# Side-chain swaps in a minibinder against a bacterial GH3 protein

A surface of helices, strands and loops on a bacterial GH3 auxin-responsive promoter protein is the site covered by this 90-residue minibinder. Every structure and binding effect described here comes from computation, not from experiment.

Target sequence (possibly a single domain): MNSFKNDWMNYWEERQEDFNTECLAELERFTQATKCPIETQQNVLRDVISVSKESLHWQERGYSHVSDVDDYRKTLPIMRYDDFIPLIEREIRTKGGVLTCSPVLRWLKTSGTTGIPKRVPYTLHWMLNYRIPAMKAMWGTYIRLHPNILSNPYATLDTQTVRENAQDHILGFHSSQLAIAIRG

Starting binder: DIKFEIEVLLLDKHGDEIRTTIDIYSDGTLAVTAKLKDKEVDATKYIKKNGNSYLVIVYIEDDHGDEYVVVIQIKIDDDGKATPQAYLID

Predicted starting complex, target first:
């Protein structure tokens, strides 16, 4: 207990200022995106196109010329999940490259909401460009009000920085979601 | 020869310690081990180096069958100081 608290304090004493800057920047970026929702969604689509552009499915269907929203709407058909099943099975075997050019790190299973479980890829591209920035933006909302929240071992050791709900509808950040490093 | 040793300390949903140790050797190779409650566990790893930056992703299953993705970003600055940042994604 005391060793972990000391390691936590030492890490965040050094890291907190830079981490705050990163989180507040991501919060500002998110906030500006909410003011321009159409442009923001178009930019996300362009990013999805760019990561899919050289995939096998896009090459086989001739989608490689698609570069913007208008091209996408004119070229790609509306598909249901069932239409993707053969492509997903193929991508599981190849670990990426079929629907996305990003490495697929793990496959998530959405069981229990419908009768047939769905496989959803957890990709490196999504993690780095969407998941981590979203986590930092959320941390920014706390840091803006409490800039030293992470360096206080009492508040962070006994508190999940995002509410953990025992009823599972908010799986939050445990105190362990922000790790510390001890150099040897 | 180990050039850097980084230990990442995390708590799972049950308060148990997950420790990931990253050894960066003089030749630039990495050795990654993971421990749950001080016992080494098997873990799937993804490692990418880009210049002075390392990305280490470790997939860990705890004693309760809960799955954790540990993302560890390590940046080595011009002074040779390693600054790690880790995330637990569940």
């Amino acid at each position: 207990m005391n060793s972990f608290k000391n390691d936590w304090m030492n890490y965040w004493e050094e890291r907190q200022e830079d981490f705050n800057t990163e989180c507040l920047a991501e919060l500002e970026r998110f906030t500006q995106a909410t003011k321009c929702p159409i442009e923001t969604q178009q930019n996300v689509l362009r990013d999805v196109i760019s990561v899919s552009k050289e995939s096998l499915h896009w090459q086989e269907r001739g989608y490689s010329h698609v570069s913007d929203v208008d091209d996408y709407r004119k070229t790609l058909p509306i598909m249901r999940y069932d239409d993707f099943i053969p492509l997903i099975e193929r991508e599981i075997r190849t670990k990426g490259g079929v629907l996305t050019c990003s490495p697929v790190l793990r496959w998530l299973k959405t069981s229990g909401t419908t009768g047939i479980p769905k496989r959803v890829p957890y990709t490196l591209h999504w993690m780095l460009n969407y998941r981590i920035p979203a986590m930092k933006a959320m941390w920014g909302t706390y840091i803006r009000l409490h800039p030293n929240i992470l360096s206080n071992p009492y508040a962070t050791l006994d508190t999940q920085t995002v509410r953990e709900n025992a009823q599972d509808h908010i799986l939050g950040f445990h105190s362990s979601q922000l790790a510390i490093a001890i150099r040897g | 020869d180990i050039k850097f040793e980084i230990e990442v300390l995390l708590l799972d949903k049950h308060g148990d310690e997950i420790r990931t140790t990253i050894d960066i050797y003089s030749d630039g190779t990495l050795a990654v081990t993971a421990k749950l409650k001080d016992k080494e566990v098997d873990a799937t790893k993804y490692i990418k180096k880009n210049g002075n930056s390392y990305l280490v992703i470790v997939y860990i299953e705890d004693d309760h069958g809960d799955e954790y993705v540990v993302v560890i970003q390590i940046k080595i600055d011009d002074d040779g100081k390693a600054t790690p940042q880790a995330y637990l994604i569940d």

Swaps are always in the binder. Each mutant is made from and compared with the template, the best design so far.

## D12→E/L55→E

Q: What does D12→E/L55→E do?

A: It is predicted to be about neutral. Binder L55, on strand 5, packs against target L124 and L128, which glutamate only grazes, and loop position 12 loses a faint touch on target H174. The binder shifts, and new contacts with target P103 and V104 may compensate. The template stays.

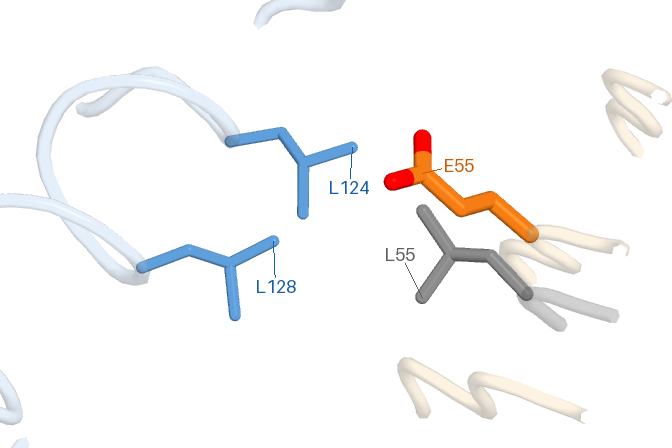
L55→E beside target L124 and L128, with the old side chain gray, the new one orange and target residues blue. These views use one predicted model apiece and draw its polar contacts as dashes; the description keeps to bonds found in a majority of the models.

## L9→F/E67→R

Q: How does L9→F/E67→R fare?

A: It is inferior by the score. On strand 1, binder L9 packs against target F4, I180 and I182; phenylalanine reaches only F4 and D7, and backbone pairing with the target comes undone. On strand 6, arginine cannot replace E67's salt bridge to target R106. Either loss could matter.

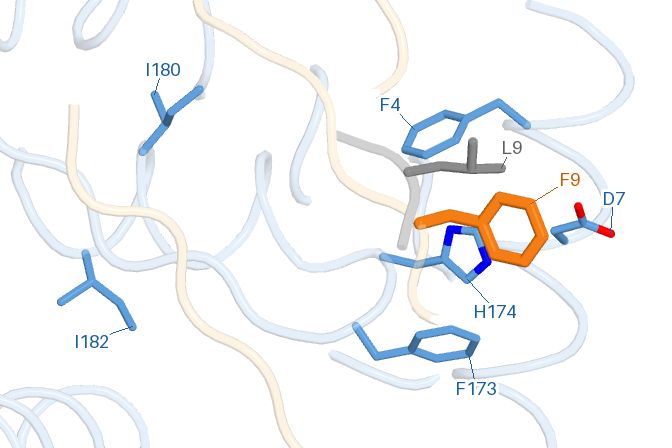
L9→F with target F4, D7, I180 and I182.

## L11→N/Y59→T

Q: What follows from L11→N/Y59→T?

A: The predicted effect is strongly negative, and the model cannot place the binder reliably. In the template, strand 1's L11 rests on target F4 and S176, while strand 5's Y59 has no lasting partner. Losing leucine's nonpolar packing is a plausible cause, though neither swap is tested alone.

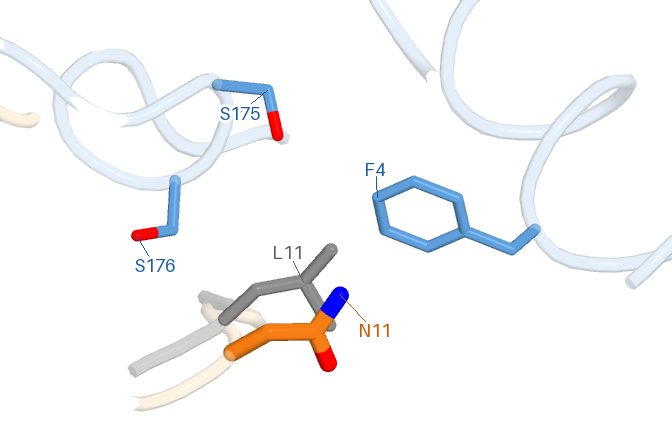
L11→N, overlaid on the template's pose, near target F4 and S176.

## Q85→E/Y87→W

Q: What is the effect of Q85→E/Y87→W?

A: This strand 7 mutant is roughly level by the score, so the template stays. Binder Q85 hydrogen-bonds to target Y11 and R15; glutamate instead forms salt bridges with target R15 and K136, but lies near the like-charged E22. Tryptophan keeps Y87's packing on target I132 and K136, trading L178 for M127 and M135. Gains and costs may cancel.

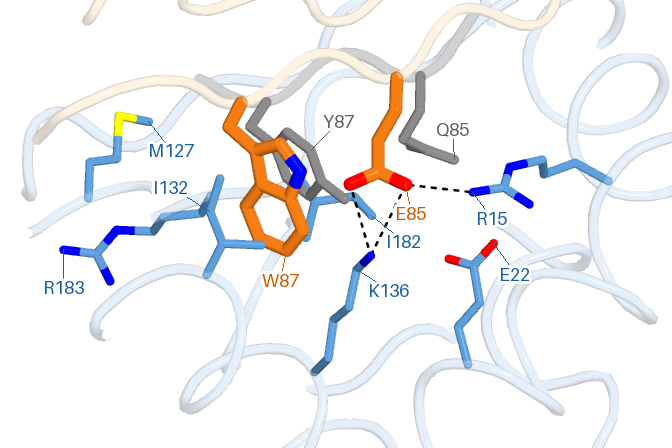
Q85→E/Y87→W among target R15, E22, M127, I132 and K136.

## Q85→M/L88→Q

Q: How does Q85→M/L88→Q compare?

A: It is less likely to bind, by the model. Methionine keeps Q85's packing on target F19 but not its hydrogen bonds. Further along strand 7, glutamine gives up L88's packing on target S176 and Q177, making only a backbone bond to S176. Strand 1 also loses backbone pairing, so the cost may be spread out.

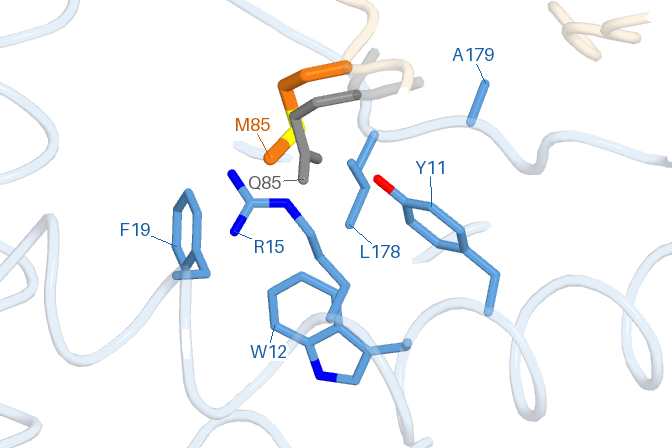
Q85→M beside target Y11, R15 and F19.

## L10→R/E67→A

Q: What comes of L10→R/E67→A?

A: It is predicted to be highly deleterious, with no dependable pose. A long, charged side chain replaces strand 1's L10, which packs on target A179, and alanine removes the salt bridge to target R106. Both mutants lacking E67 do poorly, but each carries another swap.

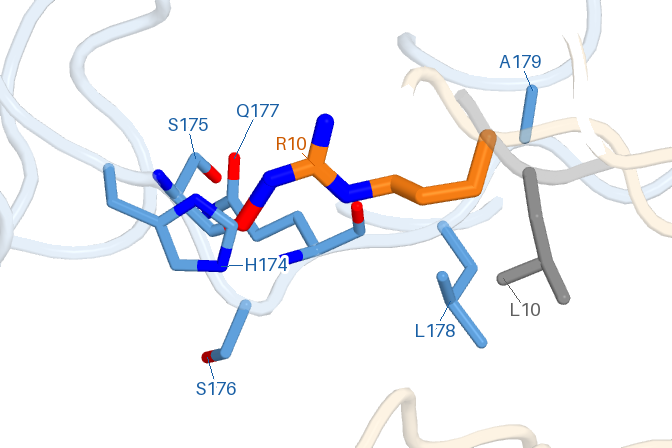
L10→R along target residues H174 to A179.

## I57→L/I89→F

Q: What does the model make of I57→L/I89→F?

A: The mutant is far inferior by the score. On strand 5, leucine preserves I57's packing on target L105 and L124. On strand 7, phenylalanine keeps I89's contact with target M127 but trades Y122 for S175. The binder moves and loses hydrogen bonds to target Y11 and G184, perhaps because the ring is too bulky.

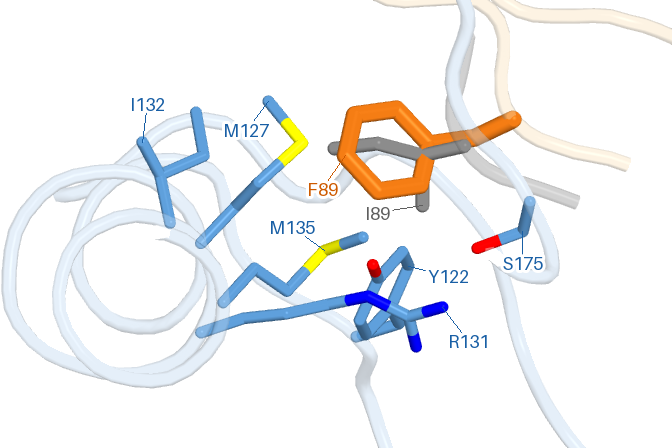
I89→F near target Y122, M127 and S175.

## D12→G/Q85→R

Q: Where does D12→G/Q85→R stand?

A: Its predicted effect is negative. Arginine forms a salt bridge with target E22 but gives up Q85's contacts with target Y11, R15 and F19. Glycine loses only a glancing contact with target H174. Binder L9 and L11 also slip from target I180 and F4, and the new charge pair seems too little to offset these losses.

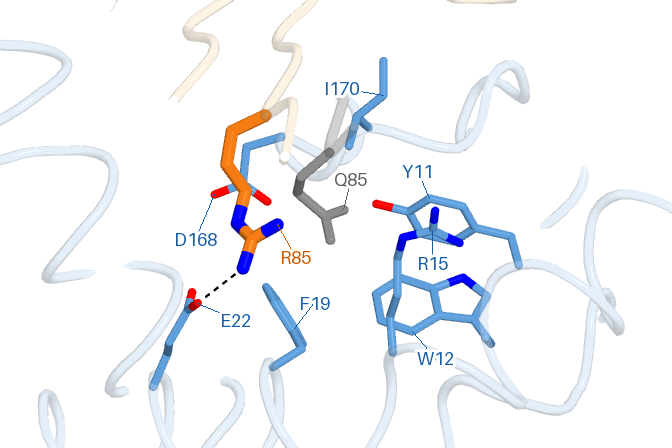
Q85→R with target Y11, R15, F19 and E22.

## Y59→Q/Q85→W

Q: How does Y59→Q/Q85→W perform?

A: By the model, it is much less likely to bind. Binder Q59 gains a hydrogen bond to the backbone of target L105, and W85 packs against target Y11, W12, R15 and F19. However, Q85's hydrogen bonds disappear, as does strand 1's pairing with target I182 and G184. The large ring may gain packing at the expense of the overall fit.

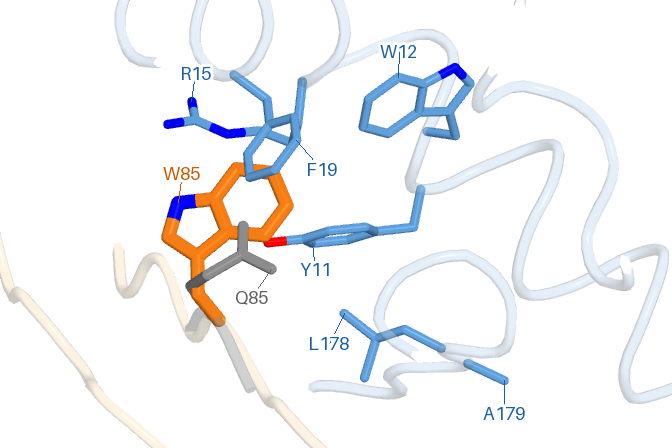
Q85→W against target Y11, W12, R15 and F19.

## K13→E/I89→V

Q: What happens with K13→E/I89→V?

A: It is predicted to be beneficial and becomes the template. Loop position 13 lets go of target H174, while valine keeps I89's contact with target Y122 and trades M127 for L105 and R106. The binder resettles, with its Y46 and I57 on target P103 and its Y59 on target K95, although strand 1 loses backbone bonds. The smaller valine may permit this arrangement, but the two swaps cannot be separated.

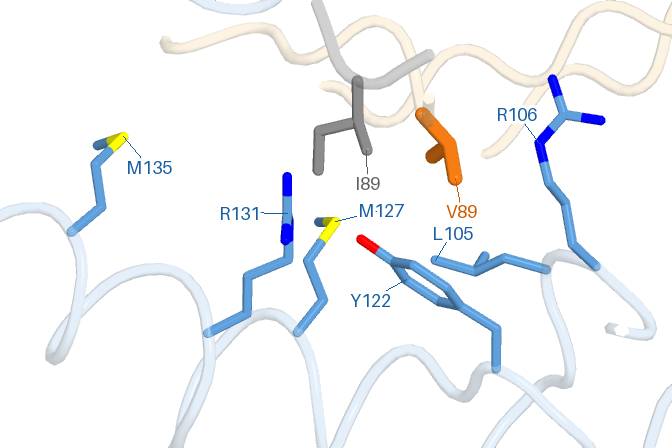
I89→V among target L105, R106, Y122 and M127.

## L10→S/Y87→R

Q: What does L10→S/Y87→R do to this template?

A: The predicted effect is sharply negative. Binder L10 now packs on target S176 and L178, and serine holds neither. Binder Y87 covers target M127, L128, I132 and S176, of which arginine retains only I132. New backbone bonds from strand 1 to target A179 and A181 apparently cannot repay the lost packing.

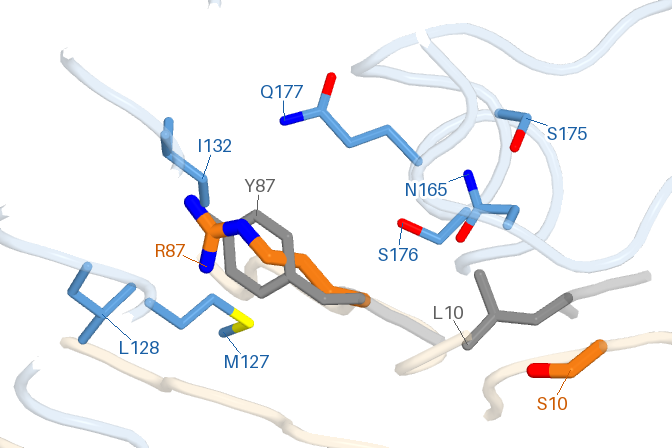
L10→S/Y87→R with target M127, L128, I132 and S176.

## L9→E/Y87→E

Q: How does L9→E/Y87→E turn out?

A: It is predicted to be strongly deleterious. Binder position 9 loses target F4, and position 87 keeps only target M127. Carboxylates are costly to strip of water, so both probably suit these oily patches poorly.

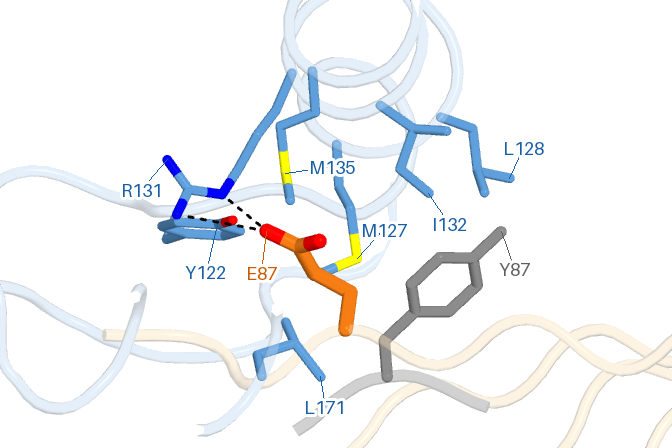
Y87→E near target M127, L128 and I132.

## I57→F/P84→F

Q: What results from I57→F/P84→F?

A: The mutant is greatly inferior by the score, and its placement is uncertain. In the template, binder I57 fits against target P103 and L105, and strand 7's P84 against target A181. Either ring could crowd its site, and replacing proline also frees the backbone, but there are no reliable contacts to settle the cause.

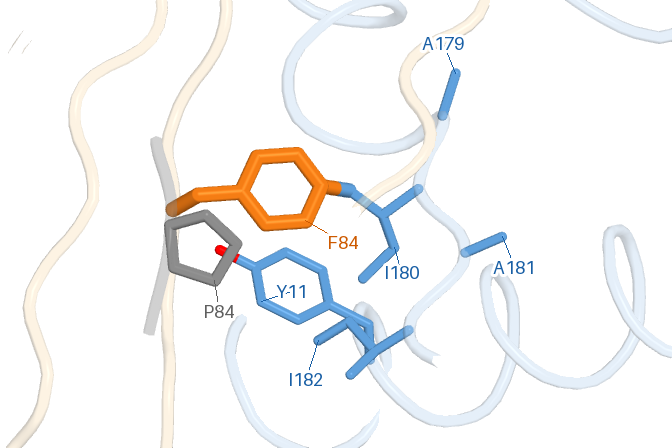
P84→F beside target I180, A181 and I182.

## E7→F/V89→G

Q: What is predicted for E7→F/V89→G?

A: It is far less likely to bind, by the model. On strand 1, phenylalanine exchanges E7's packing on target I182 for F4 and R183, and adds a backbone bond to A181. Glycine hardly reaches target L105, R106 and Y122, where V89 packs. Removing that side chain may leave a gap and loosen strand 7.

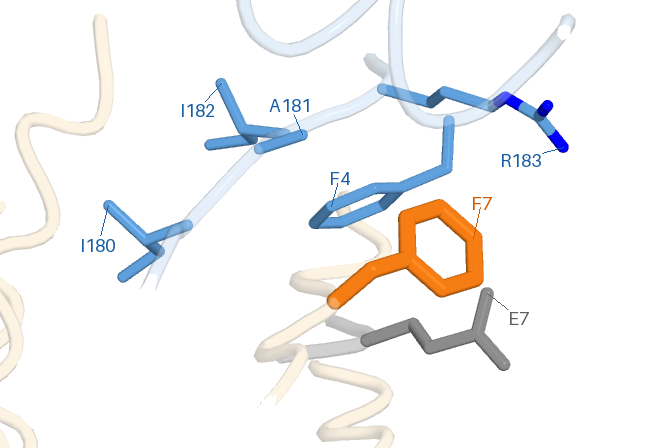
E7→F with target F4, A181, I182 and R183.

## Y46→M/L55→Y

Q: How does Y46→M/L55→Y measure up?

A: The predicted effect is about neutral, leaving the template unchanged. Methionine on strand 4 packs on target P103, as Y46 does. Tyrosine adds target L128 to L55's contact with L124, while binder V89 loses target L105. Having accepted both glutamate and tyrosine, position 55 looks permissive.

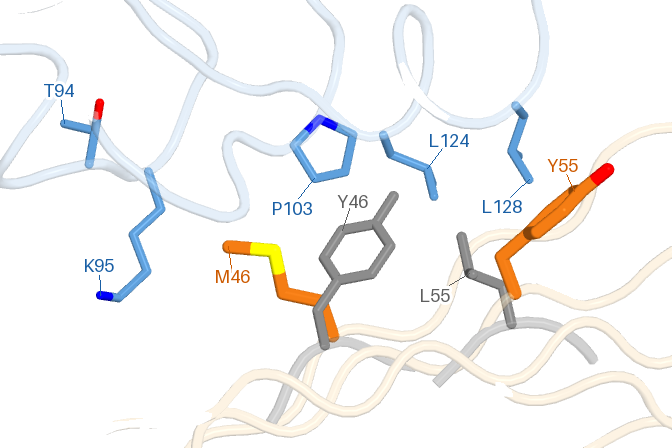
Y46→M/L55→Y by target P103, L124 and L128.

## R19→E/V69→E

Q: What is the outcome of R19→E/V69→E?

A: It is predicted to be severely deleterious, and no trustworthy pose emerges. In the template, strand 2's R19 lies against target F4 and strand 6's V69 against target L105. Burying a charge against that leucine could be costly, as could the charge reversal at position 19.

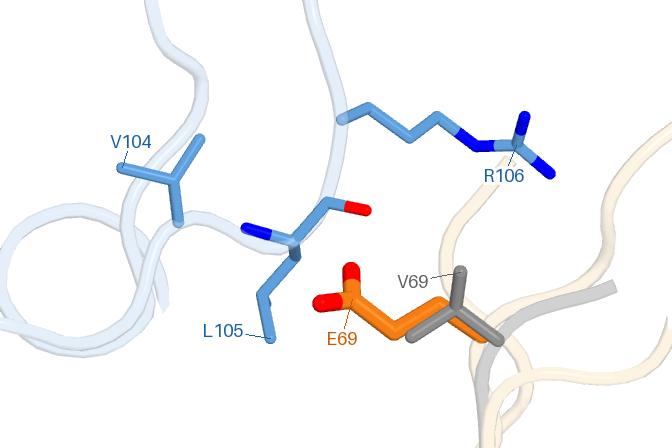
V69→E, overlaid on the template's pose, near target V104, L105 and R106.

## Y59→W/V69→T

Q: What does Y59→W/V69→T bring?

A: It is superior by the score and becomes the template. Tryptophan keeps Y59's packing on target K95 and its hydrogen bond to the V104 backbone, and trades packing on L105 for a bond to that residue's backbone. Threonine, shaped like valine but bearing a hydroxyl, still packs on target L105 and also bonds to its backbone. Binder T44 gains target K95, and binder E7 pairs with target A181. Satisfying the target's backbone groups may explain the gain, though neither swap earns the credit alone.

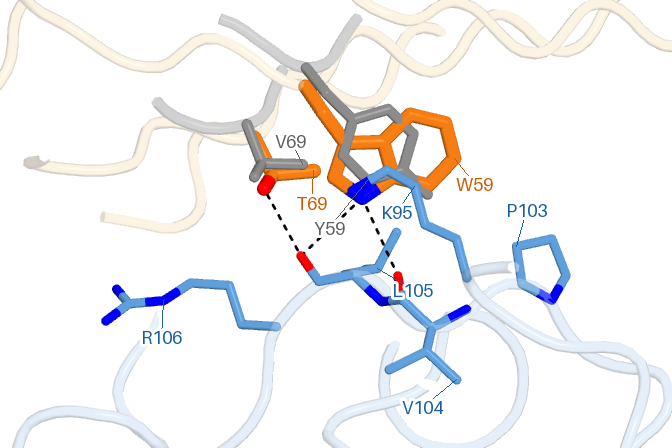
Y59→W/V69→T with target K95, V104 and L105.

## The resulting design

The best design carries K13→E/Y59→W/V69→T/I89→V. It has a confidently predicted interface and, by the model, is far more likely to bind than the starting binder.

Final binder: DIKFEIEVLLLDEHGDEIRTTIDIYSDGTLAVTAKLKDKEVDATKYIKKNGNSYLVIVWIEDDHGDEYTVVIQIKIDDDGKATPQAYLVD

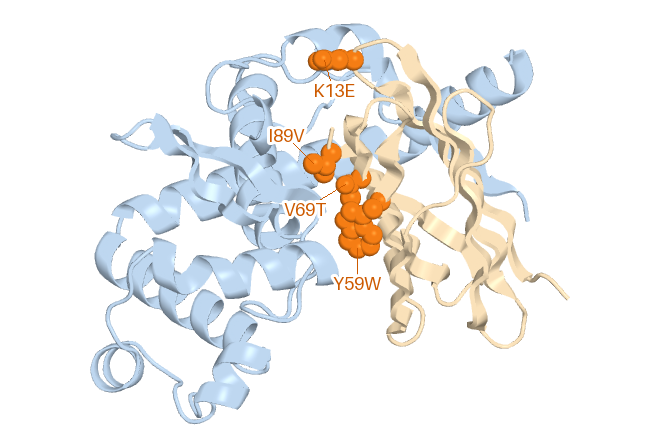
The final complex, with the target pale blue, the binder pale orange and the changed side chains as orange spheres.

## What this target wants from a binder

The predictions favor a binder that combines backbone hydrogen bonds with close nonpolar packing, although paired swaps make each position's preference an inference. Binder E5, E7 and L9 pair with the backbones of target R183, A181 and A179. Similar pairing appears in poor mutants, so it does not seem sufficient alone.

Around target K95, P103, V104 and L105, the favored binder has an aromatic hydrogen-bond donor at 59, a small hydroxyl-bearing residue at 69 and isoleucine at 57. Elsewhere it has leucine at 9 against target F4, leucines at 10 and 11, proline at 84 against target I180 and I182, and an aromatic ring at 87 over target M127 and I132. A compact valine at 89 rests on target R106 and L171. Binder positions 46 and 55 appear more tolerant.

The predictions disfavor mutants with charges at binder positions 9, 10, 69 or 87, phenylalanine at 9, 57, 84 or 89, or glycine at 89. In the starting pose they also disfavor those that lose E67 or place methionine, arginine or tryptophan at 85, though neither position makes a steady contact in the final complex.